The target is RutF, an NADH-FMN oxidoreductase of the flavin reductase family, from Actinomycetes; the chain used here may be one domain of the protein. Flavin reductases of this kind use NADH to reduce flavin.

The binder is a 66-residue minibinder made of helices. It sits on a mostly nonpolar patch of the target. One side of the patch is the loop A34, G35, F36, G37 and P38, leading into the strand residue V39. The other side is the loop residues T62 and N63, followed by the helix residues W67, P68, T69, A71 and A72.

Target sequence: MTTFLEAPSGITPDLYRAVFRRYAAGVVIVTADAGFGPVGFTATSLASISLDPPLVSFALSTNASSWPTIAAAESVVVNFVGAHDHTLAARFATSGIDRFAGPTRWSRLRTGEPVLDDAAGHLRGRIDYRYPVGDHHLVVAEVTAAATRQHAPLVYHAGTYATVGPTPTHAPTSAPSPVPTPAPAPPA

Starting binder sequence: SLRALIEEFARGENEEIRELARRALDKVAREGVSPEEEFVVKGLLEQSRANGNEAGVIKAFEYFLQ

Predicted structure:
């Protein structure tokens, strides 16, 4: 059932959040160091934008403690968190702590960016653009390096961390579908 | 405020940082600082100071002065 709501003065924050509580999102942790020390934050806004060149985007609040470093940085690492390490994602969403102190296990790429040792994989991106958009910045980065391991993904849904399970099946399918292109379909 | 933070650095022990802070105060007096620029530069200076990172303090001032 689709609920259609209109407000005379626009969408309220409560309605906006209510709609997005139902949207499941993959969880990543963005890390950077622009010469001022490591910073990092948990994000659910990562998007694959382009294959050629290989571009990703993410957003963060203009008031986030990590924004000064991201504003000054040339590059970032996007860490893909596995389903078994939701506490790491929660830690990088917690204000007022040293996210890089123990028990966080991390190291540096040769180019200096922090990388989380427990992440399932990562991308290194050179920042191309920082667009102010409302109360956030949209950051676009060109992927220059990557590493991946098999892991069940971590998702965020309805205000909590979750894992992905298979959809129910009632009978085996008779033929496999072709393997889809890895790039996500853009919205209409 | 960013001005008050820069004034603290202008009274510190490091001669290079004192000179950068003085130049930063001159820039603030001539041009002002936007709220967005203030948040960024103040954040970089505070993080560098909290970590005892004098090279980071220098870099934050250079970022502001460019």
């Amino acid at each position: 059932m689709t609920t259609f709501l209109e407000a005379p003065s626009g969408i309220t924050p409560d309605l906006y959040r209510a709609v997005f509580r139902r949207y499941a999102a993959g969880v990543v942790i963005v890390t950077a160091d622009a010469g001022f020390g490591p910073v990092g934050f948990t994000a659910t806004s990562l998007a694959s934008i382009s294959l050629d060149p290989p571009l990703v985007s993410f957003a963060l609040s203009t008031n986030a403690s990590s924004w000064p470093t991201i504003a000054a940085a040339e590059s970032v690492v996007v860490n893909f968190v596995g389903a078994h390490d939701h506490t790491l994602a929660a830690r990088f969403a917690t204000s007022g702590i040293d996210r890089f102190a123990g028990p966080t296990r991390w190291s540096r790429l040769r180019t200096g960016e922090p990388v989380l040792d427990d992440a399932a994989g990562h991308l290194r991106g050179r920042i191309d653009y920082r667009y102010p958009v409302g109360d956030h910045h949209l950051v676009v980065a060109e992927v220059t390096a990557a590493a991946t391991r098999q892991h069940a993904p971590l998702v965020y849904h309805a205000g909590t961390y979750a894992t992905v399970g298979p959809t129910p099946t009632h009978a085996p399918t008779s033929a496999p579908s072709p393997v889809p292109t890895p790039a996500p379909a853009p919205p209409a | 405020s960013l001005r008050a933070l820069i004034e603290e650095f202008a009274r510190g022990e490091n001669e290079e940082i004192r000179e950068l802070a003085r130049r930063a105060l001159d820039k603030v007096a001539r041009e002002g600082v936007s709220p967005e620029e203030e948040f960024v530069v103040k954040g970089l200076l505070e993080q560098s100071r909290a970590n005892g990172n004098e090279a980071g303090v220098i870099k934050a001032f250079e970022y502001f002065l460019q």

Helix 3 of the binder supplies most of the contacts, with F39, V40, L44 and Q47 along it, and helix 4 adds K59, A60 and Y63. Between the helices, N53 hydrogen-bonds to the backbone of the target's G35.

Every effect below is a structure prediction model's judgement of the interface, and no experiment has confirmed any of it. The starting design is the first reference; a variant replaces it only if the modelled interface improves.

## Step 1: positions 39 and 40

What happens on helix 3 with F to A at position 39 and V to A at position 40?

Result: the modelled interface deteriorates, and the reference stays. In the reference, F39 packs against the target's N63, W67 and P68, and V40 against P68 and A71. The model no longer places either residue with confidence. Alanine's small side chain probably leaves too little nonpolar surface here.

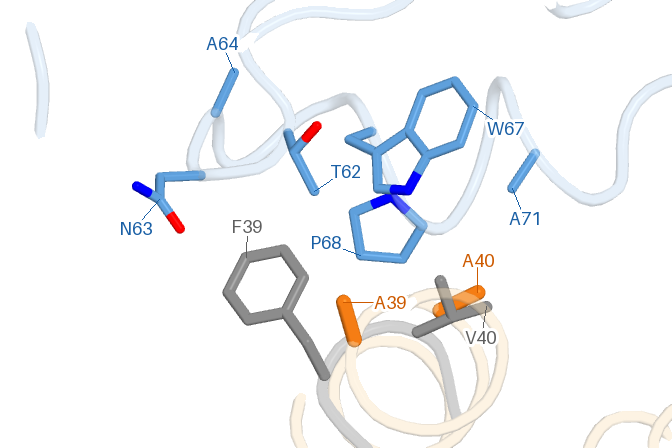
F to A at position 39 and V to A at position 40, near the target's N63, W67, P68 and A71; old side chains are gray, new ones orange and target residues blue. These views use one predicted model apiece and draw its polar contacts as dashes; the text follows the consensus of the predictions, so the two can differ.

## Step 2: positions 39 and 59

What if the ring goes but a greasy chain stays, with F to I at position 39, alongside K to M at position 59 on helix 4?

Result: the modelled interface deteriorates, so the reference is unchanged. I39 only grazes T62, W67 and P68. M59 still packs on the target's F36 and reaches G35, but the lysine's hydrogen bond to the backbone of A34 is gone, as methionine's side chain cannot replace it. Either swap could be responsible.

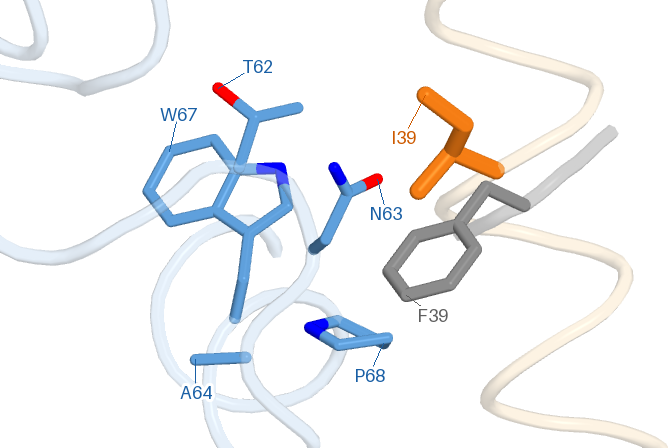
F to I at position 39, with the target's T62, N63, W67 and P68.

## Step 3: positions 39, 40 and 48

Can helix 3 take F to R at position 39, V to I at position 40 and S to A at position 48 together?

Result: the modelled interface deteriorates, and the reference holds. None of the three new residues gets a confident placement. One possible reason is that arginine brings a positive charge to a spot where phenylalanine had packed on nonpolar neighbors, but the trio cannot be separated.

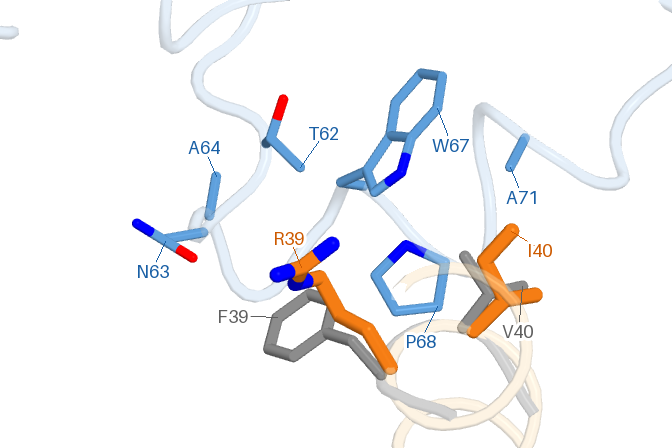
F to R at position 39 and V to I at position 40, with the target's N63, W67, P68 and A71.

## Step 4: positions 39, 40 and 44

How does the same helix fare with F to E at position 39, V to N at position 40 and L to Y at position 44?

Result: the modelled interface deteriorates sharply, and the reference stays. L44 normally packs on the target's F36 and P68, between the neighbors already described. All three positions lose their confident placement. Putting a charge and a polar amide on a nonpolar surface is a likely part of the problem; the tyrosine's share is unknown.

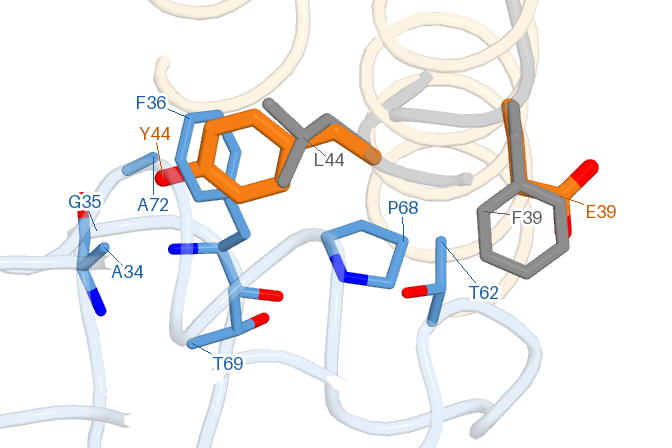
L to Y at position 44 and F to E at position 39, laid onto the earlier design's pose, with the target's F36, T62, P68 and A72.

## Step 5: positions 47 and 60

What follows from Q to K at position 47 on helix 3 and A to L at position 60 on helix 4?

Result: the modelled interface deteriorates, leaving the reference in place. Q47 packs on the target's F36 and hydrogen-bonds to its backbone and to T69, while A60 also packs on F36. Neither replacement is placed confidently. Leucine is much bulkier than alanine and may crowd F36, though the lysine could equally be at fault.

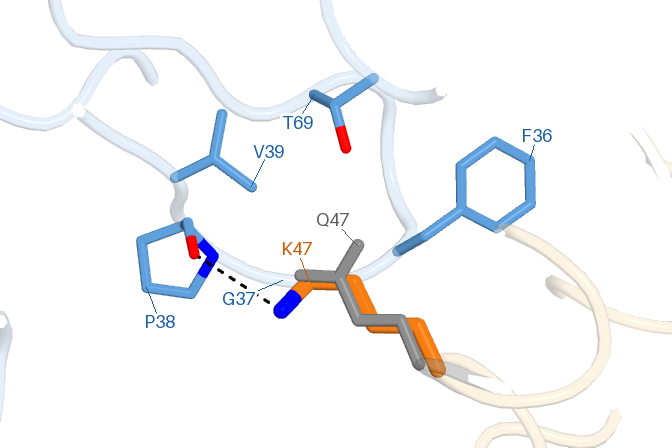
Q to K at position 47, with the target's F36, V39 and T69.

## Step 6: positions 36 and 47

Are the polar contacts of helix 3 essential? Try E to S at position 36 and Q to A at position 47.

Result: the modelled interface is essentially unchanged, and the reference is kept. E36 loses its hydrogen bond to the target's H137, and A47 gives up both of Q47's, keeping only a light touch on F36. F39 gains packing on A64. The lost hydrogen bonds seem to matter little to the prediction.

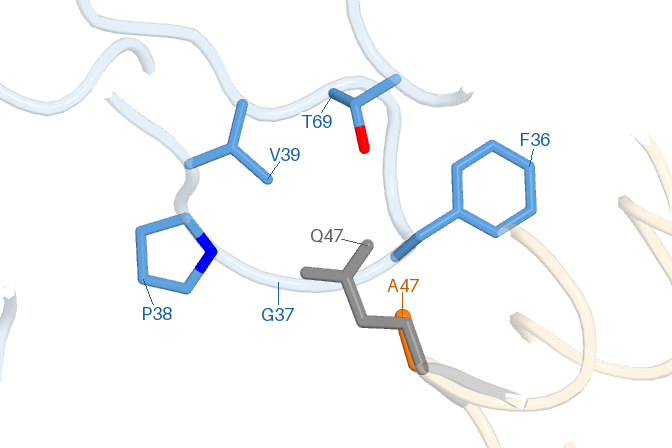
Q to A at position 47, with the target's F36, V39 and T69.

## Step 7: positions 44, 47 and 60

What do L to I at position 44, Q to R at position 47 and A to G at position 60 do together?

Result: the modelled interface holds level, so the reference does not move. I44 packs on the target's F36 and P68 just as leucine does. R47 trades the hydrogen bonds for packing on F36 and V39, and G60 merely brushes F36. Leucine and isoleucine are similar in size and polarity, which plausibly explains why position 44 keeps its contacts.

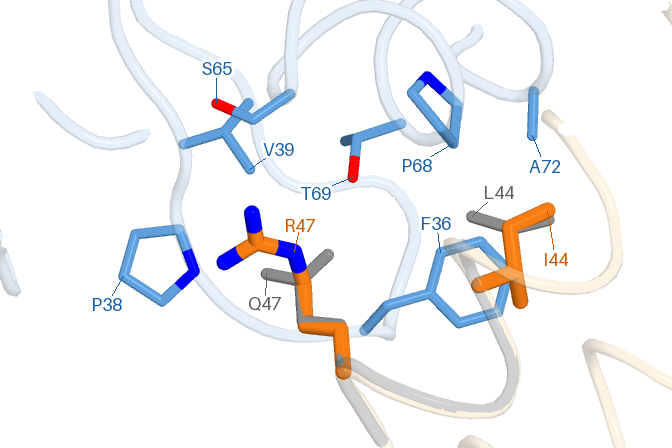
Q to R at position 47 and L to I at position 44, with the target's F36, V39, P68 and T69.

## Step 8: positions 40 and 44

Would larger nonpolar side chains fill the site better, with V to I at position 40 and L to F at position 44?

Result: the modelled interface deteriorates severely, and the reference remains. Both residues lose their confident placement against F36, P68 and A71 of the target. The phenylalanine ring may be too big for the space leucine occupies, but the pair was changed together.

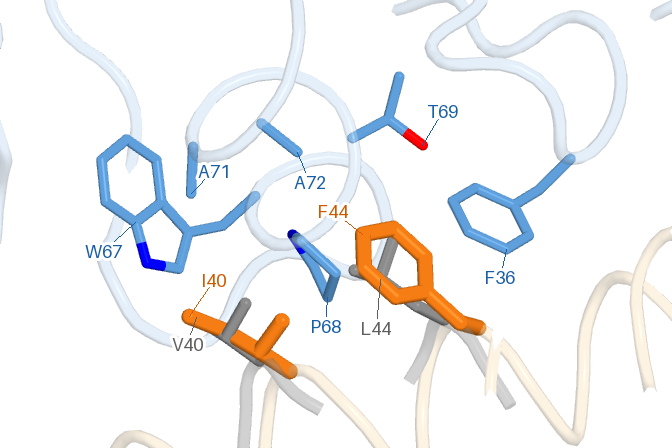
L to F at position 44 and V to I at position 40, with the target's F36, P68, A71 and A72.

## Step 9: positions 36, 39 and 63

What about E to L at position 36, F to A at position 39 and Y to G at position 63 on helix 4?

Result: a large deterioration of the modelled interface; the reference stands. The hydrogen bond of E36 to H137, the packing of F39 and the packing of Y63 on A72 all lose confident support. Two large aromatic side chains disappear at once, a likely loss of nonpolar contact.

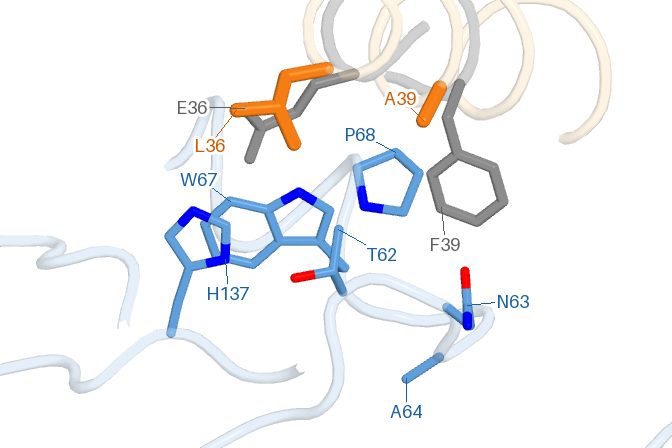
F to A at position 39 and E to L at position 36, with the target's N63, W67, P68 and H137.

## Step 10: positions 39, 47 and 59

Next come F to I at position 39, Q to I at position 47 and K to E at position 59. Does the site accept them?

Result: the modelled interface deteriorates badly, and the reference is retained. No changed residue is placed with confidence. At position 59 the charge flips from positive to negative, so the lysine's hydrogen bond to the backbone of A34 is probably hard to replace. The two isoleucines may contribute as well.

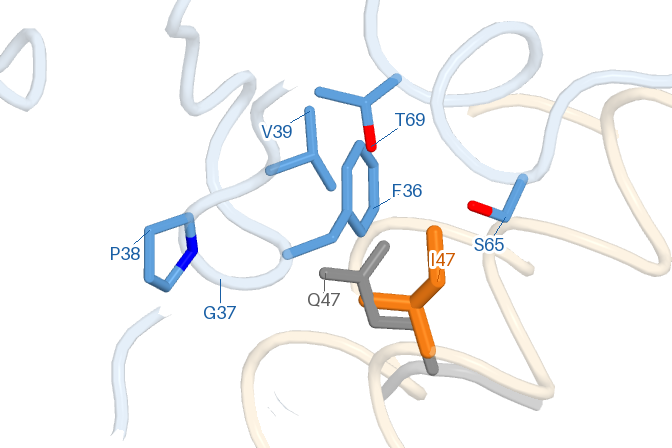
Q to I at position 47, with the target's F36, V39 and T69.

## Step 11: positions 39, 47 and 61

Arginine returns: F to R at position 39, now with Q to V at position 47 and F to L at position 61 on helix 4. Does the company matter?

Result: the modelled interface improves, and this variant becomes the new reference. R39 packs on T62 and hydrogen-bonds to N63. V47 gives up glutamine's hydrogen bonds and packs on F36, G37 and V39, a nonpolar match that probably helps. Position 61 touches no target residue before or after. L44 gains A72, while the contacts of E36, N51 and Y63 listed for H137, the F36 backbone and A72 are lost.

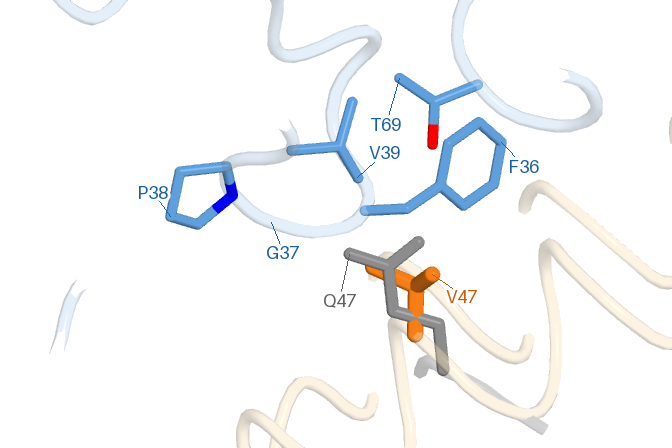
Q to V at position 47, with the target's F36, G37 and V39.

## Step 12: positions 40 and 48

On this new background, what do V to I at position 40 and S to A at position 48 bring?

Result: the modelled interface improves again, and the variant is carried forward as the reference. I40 packs on P68, where V40 had packed on A71. S48 had only skimmed F36; A48 packs on it, and its backbone hydrogen-bonds with F36. Losing serine's polar hydroxyl probably suits the nonpolar ring. Both swaps failed beside R39 in step 3, when position 47 was still glutamine and position 61 phenylalanine, so context matters.

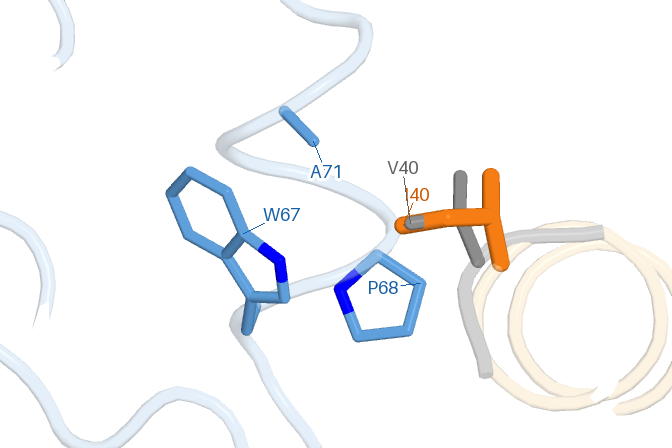
V to I at position 40, with the target's W67, P68 and A71.

## Step 13: positions 13 and 60

What changes with E to K at position 13, in a loop, and A to G at position 60?

Result: the modelled interface improves, and this becomes the reference. Position 13 has no steady contact with the target in either form, and G60 touches F36 more lightly than A60 did. The contacts do not explain the gain.

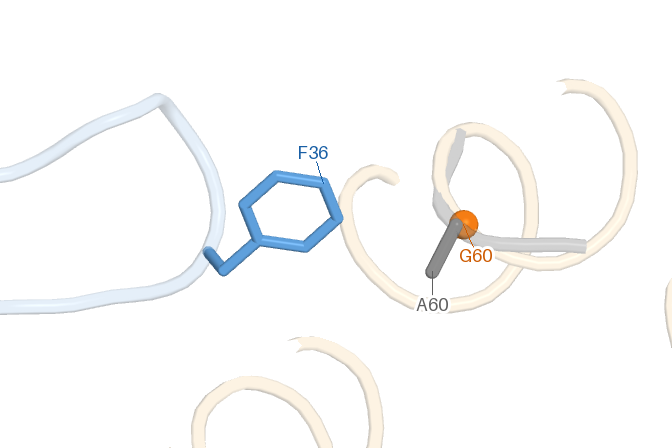
A to G at position 60, with the target's F36.

## Step 14: positions 39, 48 and 51

Can helix 3 take R to H at position 39, A to M at position 48 and N to L at position 51?

Result: the modelled interface deteriorates heavily, and the reference is kept. R39 had packed on T62, A48 on F36, and N51 had lightly touched F36, G37 and P38; all three replacements lack a confident placement. Methionine is far larger than alanine and may not fit against F36, but no single swap can be blamed.

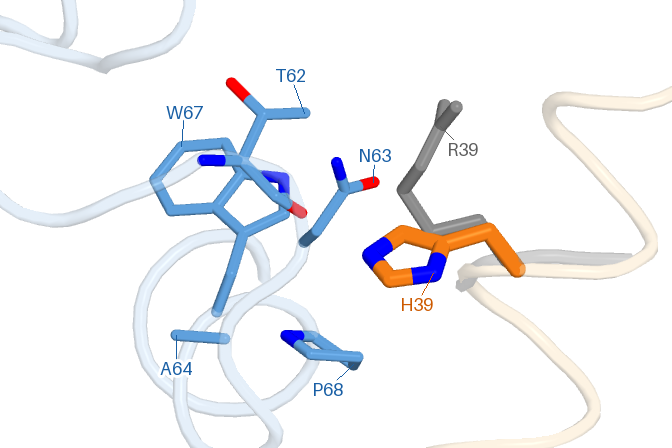
R to H at position 39, laid onto the earlier design's pose, with the target's T62, N63, W67 and P68.

## Step 15: positions 48 and 53

How much rests on two small details: A to G at position 48, and N to S at position 53 in the loop between helices 3 and 4?

Result: the modelled interface deteriorates greatly, so the reference stays. G48 keeps its backbone hydrogen bond with F36 but loses the packing. S53 loses N53's hydrogen bonds to the backbones of G35 and F36, perhaps because serine's side chain is shorter. K59 gains packing on G35, which does not make up the difference.

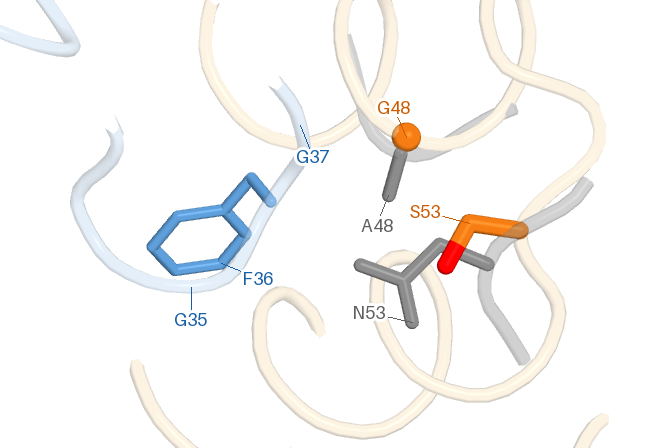
N to S at position 53 and A to G at position 48, with the target's G35, F36 and G37.

## Step 16: positions 39 and 48

Is phenylalanine better after all? Try R to F at position 39 with A to S at position 48.

Result: the modelled interface deteriorates, and the reference is unchanged. F39 recovers its packing on N63, W67 and P68, and S48 adds a side-chain hydrogen bond to the F36 backbone while losing its packing on F36. The contact list looks richer, so it does not explain the decline.

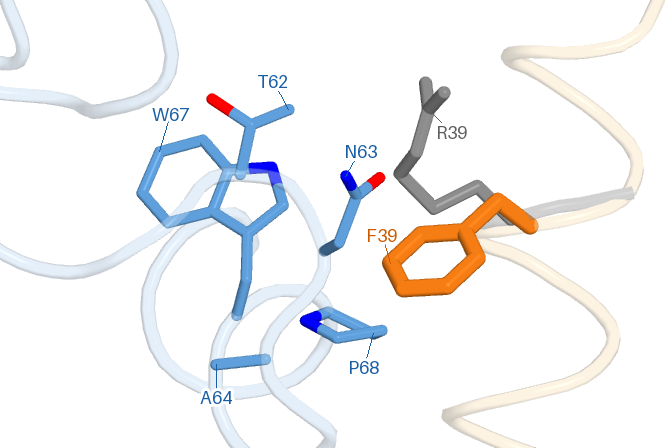
R to F at position 39, with the target's T62, N63, W67 and P68.

## The final design

The best design is the reference set in step 13. Its modelled interface is far better than the starting design's, and the model is confident in it.

Final binder sequence: SLRALIEEFARGKNEEIRELARRALDKVAREGVSPEEERIVKGLLEVARANGNEAGVIKGLEYFLQ

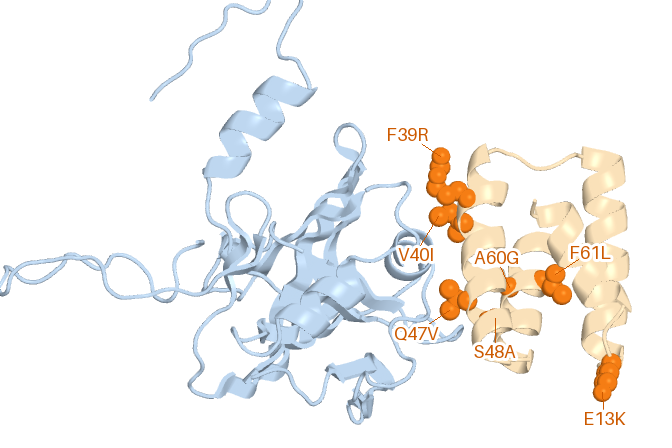
The whole final complex, with the target pale blue, the binder pale orange and the side chains that differ from the start as orange spheres.

## What this target wants from a binder

The predictions favor a helix with medium-sized nonpolar side chains facing the target's F36 and P68. At position 44, leucine serves throughout and isoleucine holds level, while the variants with tyrosine or phenylalanine fall far behind. At position 47, valine belongs to the improved design; alanine and arginine come in neutral variants, lysine and isoleucine in losing ones. Position 40 favors isoleucine, but only in the later background.

Close to F36, small is favored. Alanine at position 48 combines packing with a backbone hydrogen bond, and the variants with glycine, serine or methionine there all do worse. Glycine at position 60 is tolerated or better, while leucine appears only in a losing pair.

Polar side chains earn their place at the edges. K59 and N53 hydrogen-bond to the backbone of the loop from A34 to F36, and every variant that replaces either one loses ground. The bond from E36 to H137 looks dispensable. Arginine at position 39 works beside V47, but failed in the starting background.

The predictions advise against acidic or amide side chains on the nonpolar patch, and against bulk next to F36. Most swaps were tested in groups, so these lessons are leads to test one position at a time.